The target is competence protein ComFB from Oscillospiraceae.

Target sequence: MAMKYQNIMEDFVTMKLDEVIDDLNCCKCDQCRRDIISYALNRLAPKYVSTDTGRALAKVGLMSSQAEIDVLTAIYEGAEVVRKHPRHPVPKK

Starting antibody Fv, with VH and VL each numbered sequentially: VH: QVQLQQSGAELVRPGTSVKVSCKASGYTSRSHNAQWIKQRPGQGLEWIGVIYSGIDFTDYNANFKGKATLTADKSSSIVYMQLSSLTSDDSAVYFCARFVMSLLYLKDYWGQGTTLTVSS VL: DVVMTQTPLSLPVSLGDQASISCSSSQSLLQSDGNTYLHWYLQKPGQSPKLLIYKVSNRASGVPDRFSGSGSGTYFTLKISRVEAEDLGVYFCSQSLNIRLTFGGGTKLEIK

Predicted structure:
Amino acid sequence: MAMKYQNIMEDFVTMKLDEVIDDLNCCKCDQCRRDIISYALNRLAPKYVSTDTGRALAKVGLMSSQAEIDVLTAIYEGAEVVRKHPRHPVPKK
Amino acid sequence: QVQLQQSGAELVRPGTSVKVSCKASGYTSRSHNAQWIKQRPGQGLEWIGVIYSGIDFTDYNANFKGKATLTADKSSSIVYMQLSSLTSDDSAVYFCARFVMSLLYLKDYWGQGTTLTVSS
Amino acid sequence: DVVMTQTPLSLPVSLGDQASISCSSSQSLLQSDGNTYLHWYLQKPGQSPKLLIYKVSNRASGVPDRFSGSGSGTYFTLKISRVEAEDLGVYFCSQSLNIRLTFGGGTKLEIK
């Protein structure tokens, strides 16, 4: 149903991770993805919206080059942390 | 490798519609985002619009509002561009593209182009 | 929209020549992050465009160092120190300051 409020950074960070994950030197399983996303979200200012108009305006703001760099920085930092401290055994072949 | 594969050339009559597809393969992304770019013969590049399916966002060049509609099939990693009310001015090569900015570099991926010919 | 203006439209050269292409924008492409969002693409005959230089002066992967970019604010230059046959095609500048991309009109690099 309609949400009372929503942090649109959750979907945006997920999308940006999907775009760059093949360039990251880390495990790409669902657990590692969640760990990277969680790390990044905790380092980024939330973008809470409660209306369809607010969602549209916030999305436009996230399409700036500066907002993209901020999100990428958080994702890369999270990938480094996850690579060094995996929560599961890293498969080797 | 990452590849964008577009649907084949189209020969259509004025006043009709056409739907061009762009399928991504070769990477682990679970969402499909694409830019669409028009190139008339012997002319430059004109940006049509963008779709970011992962955040349900589209935006269009004002010249293509009402002409182009971008959609995505999230389950199959395919993005579509529909062109409506076709005229001879719509005859061109249409590219889908994906631009990925990392902290260290920018990567670009282009489809092979789809030639659209609108003939009376 | 940001208007991108390229000169020349056609640049005839002999192999081994130096080539220079100019691009200007209707507004500054400098962002608050300190980066300038001006890019160059090459479209070889019969092919899709391909990124050559991003953010003014950074060569894309696999681009030889005979290609260099420079400029700031609203004026930018692409140089090729010694033109080779594989460099022939149409060069486009582009801006990505915001979501709505725009391109220069193109410069065709061709043999005299």

All structures and binding changes described here are computational predictions, not experimental observations.

When you put VH R30S and VH I55R into the binder, predicted affinity for the target falls sharply. In the starting design, VH R30 in CDR-H1 forms a salt bridge with target D30 and lies against the like-charged target R33. VH I55 in CDR-H2 nestles among target D11, F12, M15 and M63, with a backbone hydrogen bond to target K59. The mutant cannot be placed reliably on the target, so its contacts are unknown. Arginine plausibly suits a largely nonpolar patch beside a lysine poorly, and serine cannot keep a salt bridge, but the two effects cannot be separated. Neither substitution is kept.

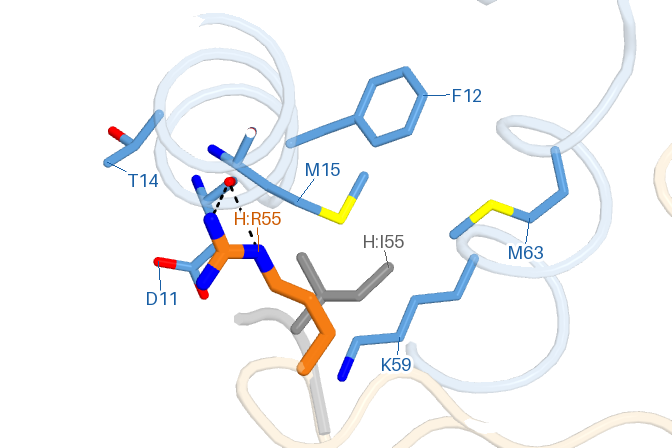
VH I55R is shown with the old side chain in gray, the new one in orange, and target D11, F12, T14, M15, K59 and M63 in blue. These views use one predicted model apiece and draw its polar contacts as dashes; the text follows the consensus of the predictions, so the two can differ.

Were the binder to take on VH G26L and VL D33Y, the expected result would be essentially no change in binding. VH G26 only grazes target D22, and leucine finds no steady partner. VL D33 brushes target S65, Q66 and I69, while tyrosine brushes only Q66. Nearby, VH T28 loses its hold on target D22, which suggests that this contact is dispensable. The starting design remains the best design so far.

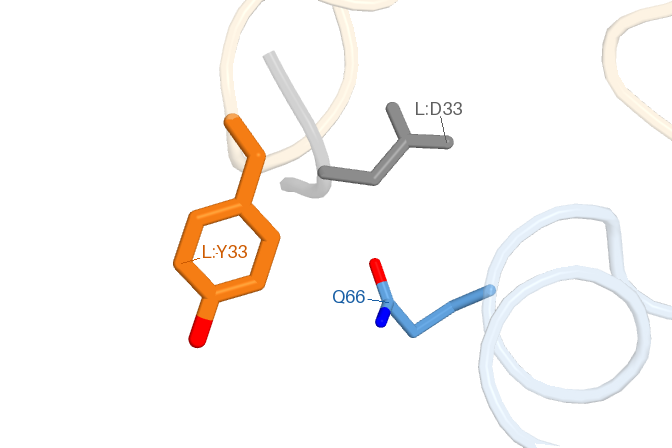
VL D33Y is shown near target Q66, with the old binder laid onto the new pose.

The prediction for VH G26D with VH R98P is a large setback. Both original residues are marginal to the interface, VH G26 lying near target D22 and VH R98 near target E19. Those contacts do not explain the loss, and the mutant has no trustworthy bound structure. Proline at the base of CDR-H3 may distort the loop, or the new aspartate may be repelled by target D22. Both substitutions are dropped.

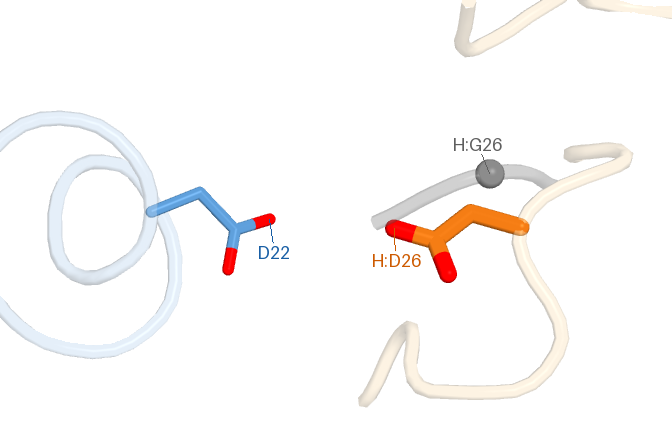
VH G26D is shown beside target D22.

Predicted affinity after VH I55D alone is reduced. Aspartate gains a salt bridge with target K59, but gives up the isoleucine's packing against target D11, F12, M15 and M63, along with the backbone hydrogen bond. The likely lesson is that an ion pair does not repay the loss of nonpolar contact here, especially when the new carboxylate sits near target D11. Isoleucine stays.

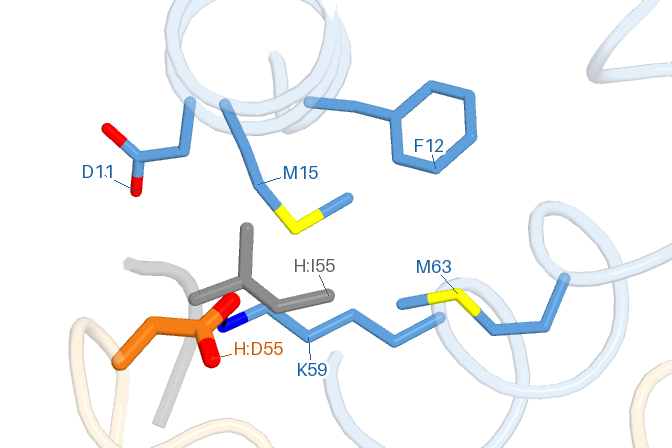
VH I55D is shown among target D11, F12, M15, K59 and M63.

When you put VL N35D into the binder, computed affinity holds. Neither asparagine nor aspartate at this CDR-L1 position touches the target consistently, so the added charge presumably has little to act on. VH I55 slips away from target M63 at no evident cost. The substitution is not carried forward.

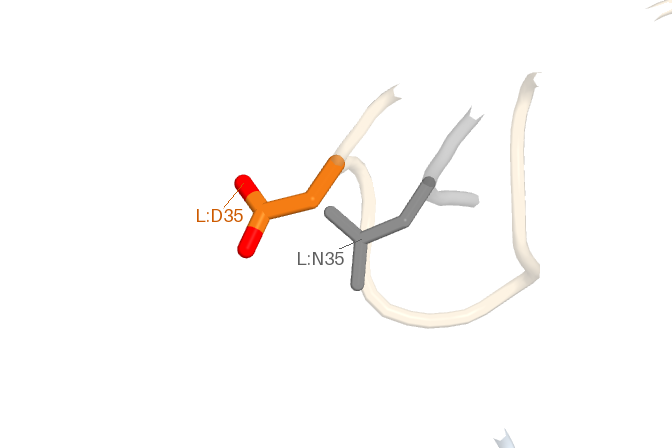
VL N35D is shown with no target residue close enough to draw.

Were the binder to take on VH M101L, modelled binding would stay about the same. The CDR-H3 methionine lightly touches target V20, E68 and L72, whereas leucine settles against E68. VH D56 also gains a backbone hydrogen bond to target K59. Exchanging one medium-sized nonpolar side chain for another seems to rearrange the contacts without adding much, and methionine is retained.

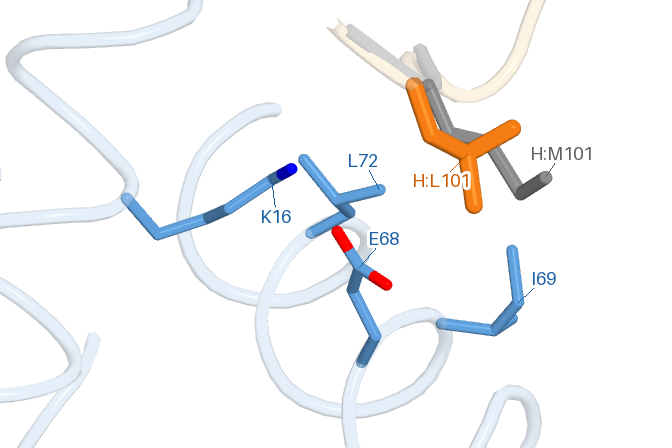
VH M101L is shown with target K16, E68, I69 and L72.

For VH L103P with VL Y37G, the prediction is a neutral change. VH L103 rests on target L72, T73 and Y76; proline keeps L72 and Y76, and neighboring VH S102 now meets Y76 too. Glycine removes the contact between VL Y37 and target S65, and VH T28 loses a backbone hydrogen bond to target R33. Proline's nonpolar ring may preserve enough of the leucine's role, but neither substitution is adopted.

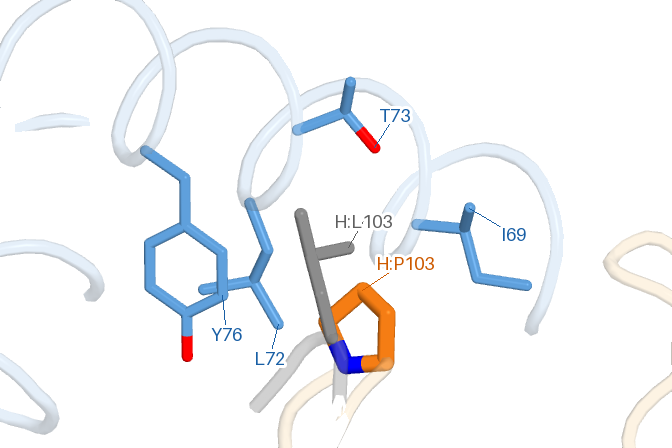
VH L103P is shown against target I69, L72, T73 and Y76.

Expected affinity after VH S31T and VH S102I is essentially unchanged. VH S31 skims target M15 and D18, and threonine skims only D18. VH S102 is at the fringe of target L72 and Y76, while isoleucine leans on target D23, as VH K107 now does. In exchange, VH Y105 loses its hydrogen bond and packing with D23, and VH L103 leaves target L72. Gains and losses may cancel, and the starting design stands.

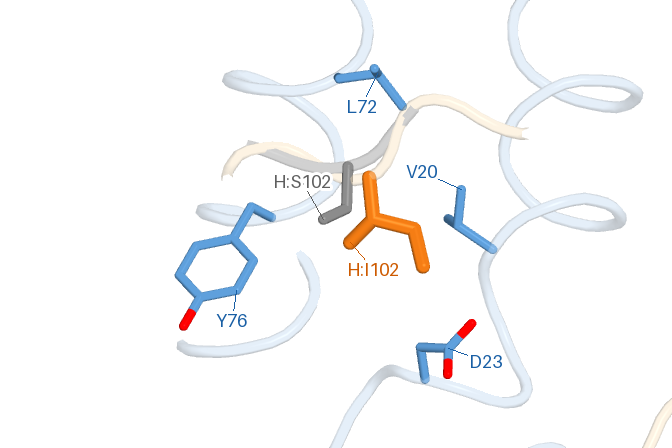
VH S102I is shown with target V20, D23, L72 and Y76.

When you put VL I99Y into the binder, predicted affinity rises. This CDR-L3 position lies against target M63 both before and after. VH I55 and VH F57 lose contact with that methionine, and VH T28 loses its backbone hydrogen bond to target R33, so the contacts alone do not explain the gain. Aromatic rings often pair well with methionine, and tyrosine may cover it better than isoleucine does. This mutant becomes the best design so far.

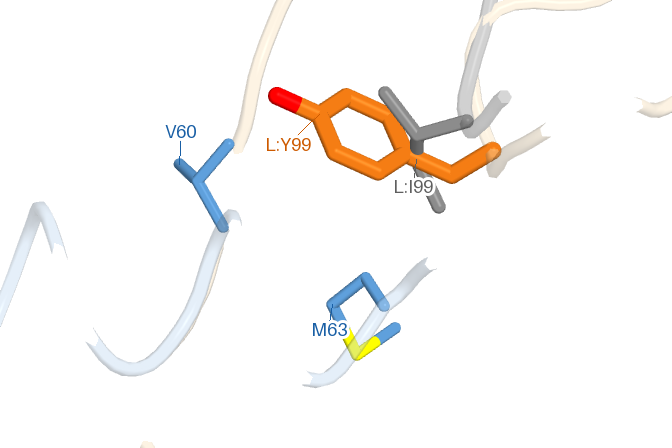
VL I99Y is shown beside target V60 and M63.

Were this binder, now carrying VL Y99, to take on VH M101L, the predicted result would be no appreciable change. Methionine here grazes target V20 and L72, while leucine sits against target S65 and I69. Leucine thus finds different partners in the two backgrounds without an advantage in either, which suggests some latitude at this position. Methionine again stays.

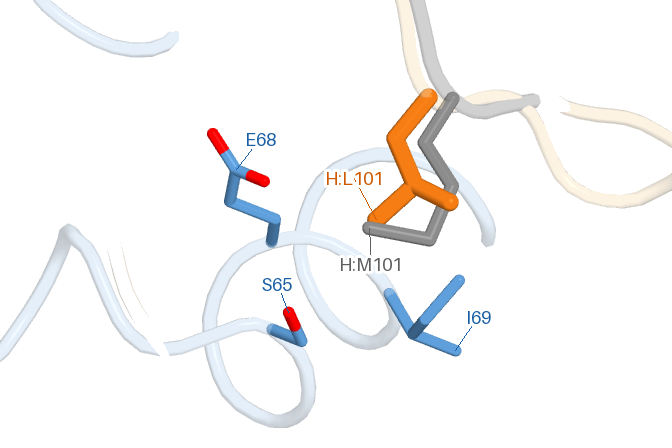
VH M101L is shown with target S65, E68 and I69.

The computed outcome for VH R30L with VH L103F is a setback. VH R30 lies against target D18 and R33 and forms a salt bridge with target D30; leucine keeps none of this. At VH 103, phenylalanine retains target L72 and Y76 and trades I69 for T73, while VH F57 regains target M63. Losing the arginine looks the likelier cause, even though it relieves a like-charge encounter with target R33, but neither substitution is tested alone. Both are discarded.

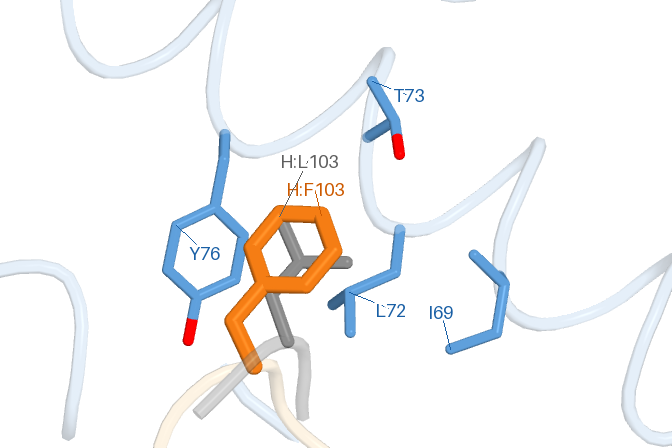
VH L103F is shown against target I69, L72, T73 and Y76.

Modelled affinity after VH S102M and VL Y37W is improved. Where VH S102 hardly reaches target L72 and Y76, methionine lies across target V20 and D23. Tryptophan at VL 37 keeps the tyrosine's contact with target S65 and extends to target I69. VH M101 also settles onto target E68 and L72, although VH L103 leaves I69. Both larger side chains reach additional nonpolar surface, a plausible source of the gain, but the credit belongs to the pair. They join VL Y99 in the best design so far.

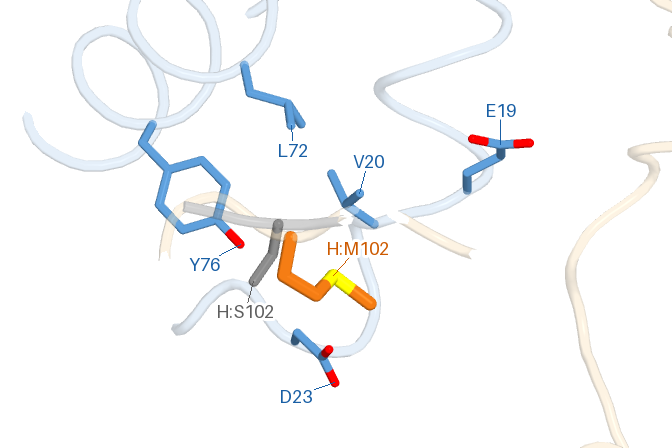
VH S102M is shown with target E19, V20, D23, L72 and Y76.

When you put VH Y105P into this binder, expected affinity falls. The tyrosine forms a hydrogen bond with target D23, whereas proline makes no lasting contact. The effect spreads along CDR-H3: VH M102 leaves target V20 and D23, and VH M101 leaves target I69, although VH K107 gains packing on D23. Proline probably reshapes the loop as well as removing a hydrogen bond donor. Tyrosine is retained.

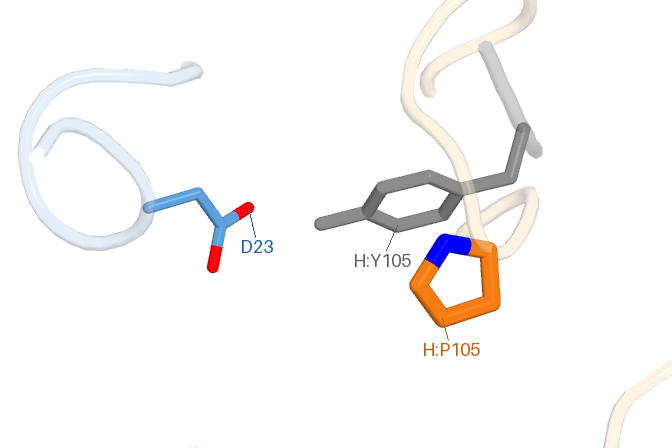
VH Y105P is shown near target D23.

Were the binder to take on VH I55T and VH Y105N, the result would be a predicted weakening of binding. Threonine preserves the contacts with target D11, F12 and M15 and the backbone hydrogen bond to target K59, but misses target M63. Asparagine loses the tyrosine's hydrogen bond to target D23, and VH D56 loses its backbone hydrogen bond to K59. Both new side chains may simply be too short, though their shares of the loss are unknown. Neither is kept.

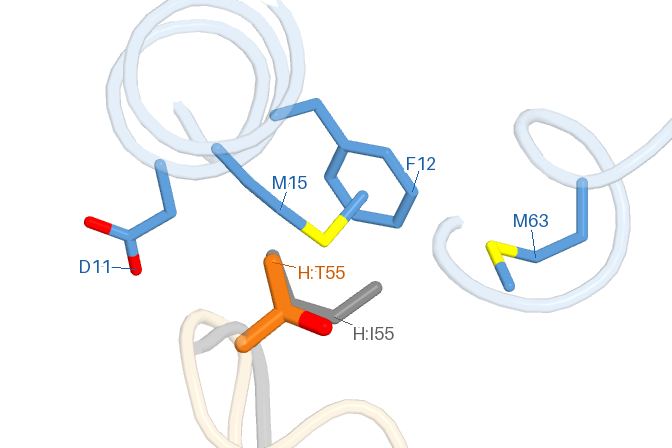
VH I55T is shown among target D11, F12, M15 and M63.

For VH H32R, the computed outcome is neutral. Neither histidine nor arginine at this CDR-H1 position engages the target steadily. Although the loop faces acidic residues, an extra positive charge apparently brings little unless it reaches one. The best design so far is unchanged.

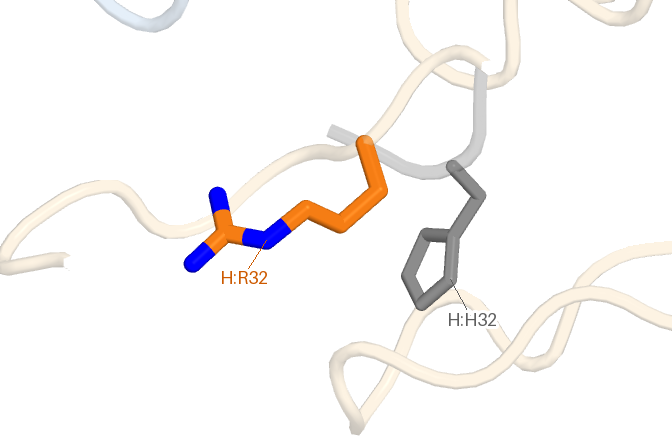
VH H32R is shown with no target residue near enough to appear.

Predicted affinity after VH T28A and VH V100I is about the same. Alanine gives up the threonine's hydrogen bond to target D22, but a backbone hydrogen bond to the same residue takes its place. Isoleucine rests on target E19 just as valine does. Each position keeps its partner, which probably accounts for the result, and neither substitution is carried forward.

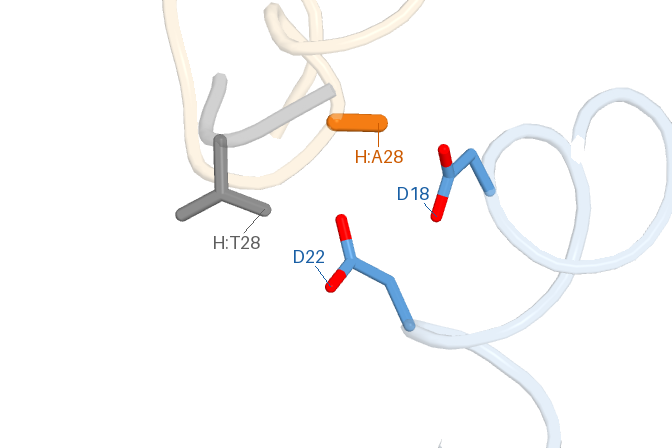
VH T28A is shown beside target D18 and D22.

When you put VH S31T and VL Q31D into the binder, modelled affinity holds. VH S31 only brushes target D18, while threonine packs against target M15 and D18 and makes a backbone hydrogen bond to D18. At VL 31, aspartate turns a glancing contact with target Q66 into a firmer one. However, VL D33 now lies close to the like-charged target D70, which may offset these gains. The pair is not adopted.

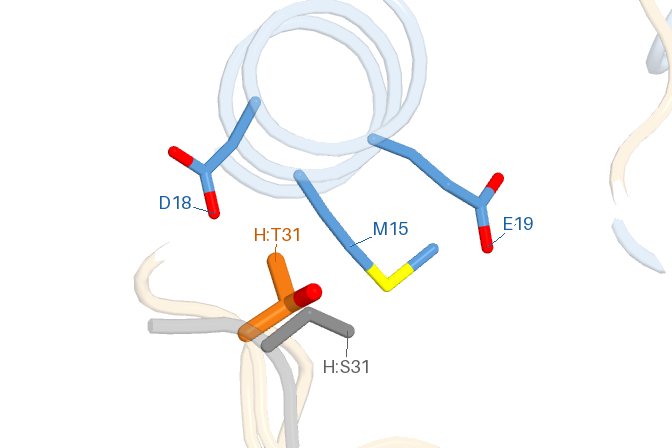
VH S31T is shown with target M15, D18 and E19.

The best design overall carries VH S102M, VL Y37W and VL I99Y. It is predicted to bind far better than the starting design, with moderate confidence in the modelled interface.

Final sequence: VH: QVQLQQSGAELVRPGTSVKVSCKASGYTSRSHNAQWIKQRPGQGLEWIGVIYSGIDFTDYNANFKGKATLTADKSSSIVYMQLSSLTSDDSAVYFCARFVMMLLYLKDYWGQGTTLTVSS VL: DVVMTQTPLSLPVSLGDQASISCSSSQSLLQSDGNTWLHWYLQKPGQSPKLLIYKVSNRASGVPDRFSGSGSGTYFTLKISRVEAEDLGVYFCSQSLNYRLTFGGGTKLEIK

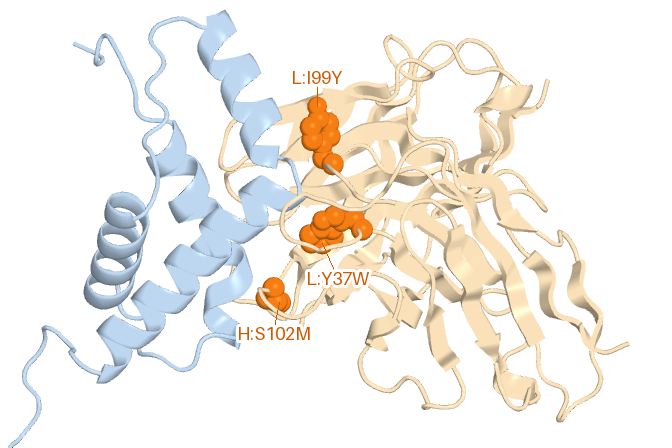
The whole final complex is shown with the target in pale blue, the binder in pale orange, and the side chains that differ from the start as orange spheres.

The predictions favor a binder that covers the nonpolar parts of the target's helices with sizeable hydrophobic and aromatic side chains. Isoleucine at VH 55 suits the patch around target F12, M15 and M63, with VH Y52 and VH F57 alongside, and tyrosine is preferred to isoleucine at VL 99 against M63. In CDR-H3, nonpolar VH M101 and VH L103 cover the target helix from S65 to Y76. Methionine at VH 102 and tryptophan at VL 37 are favored as a pair, reaching target V20 and I69 respectively.

Polar partners surround this packing. VH Y105 and VH K107 meet target D23, while VH S29, N33 and T28 form hydrogen bonds with target D18, E19 and D22, and the VL loops do the same with target S65 and Q66. Arginine is the safer choice at VH 30: it makes no steady contact in the final model, but both paired mutants that replace it fare worse.

The predictions argue against charged or small polar residues at VH 55, against trading away the tyrosine at VH 105, and against proline at VH 105 or, less certainly, VH 98, although it is tolerated at VH 103 in the pair tested. Charges without a partner and added contacts at the rim bring no computed benefit. The predicted gains come from larger side chains at positions already close to the target's nonpolar surface.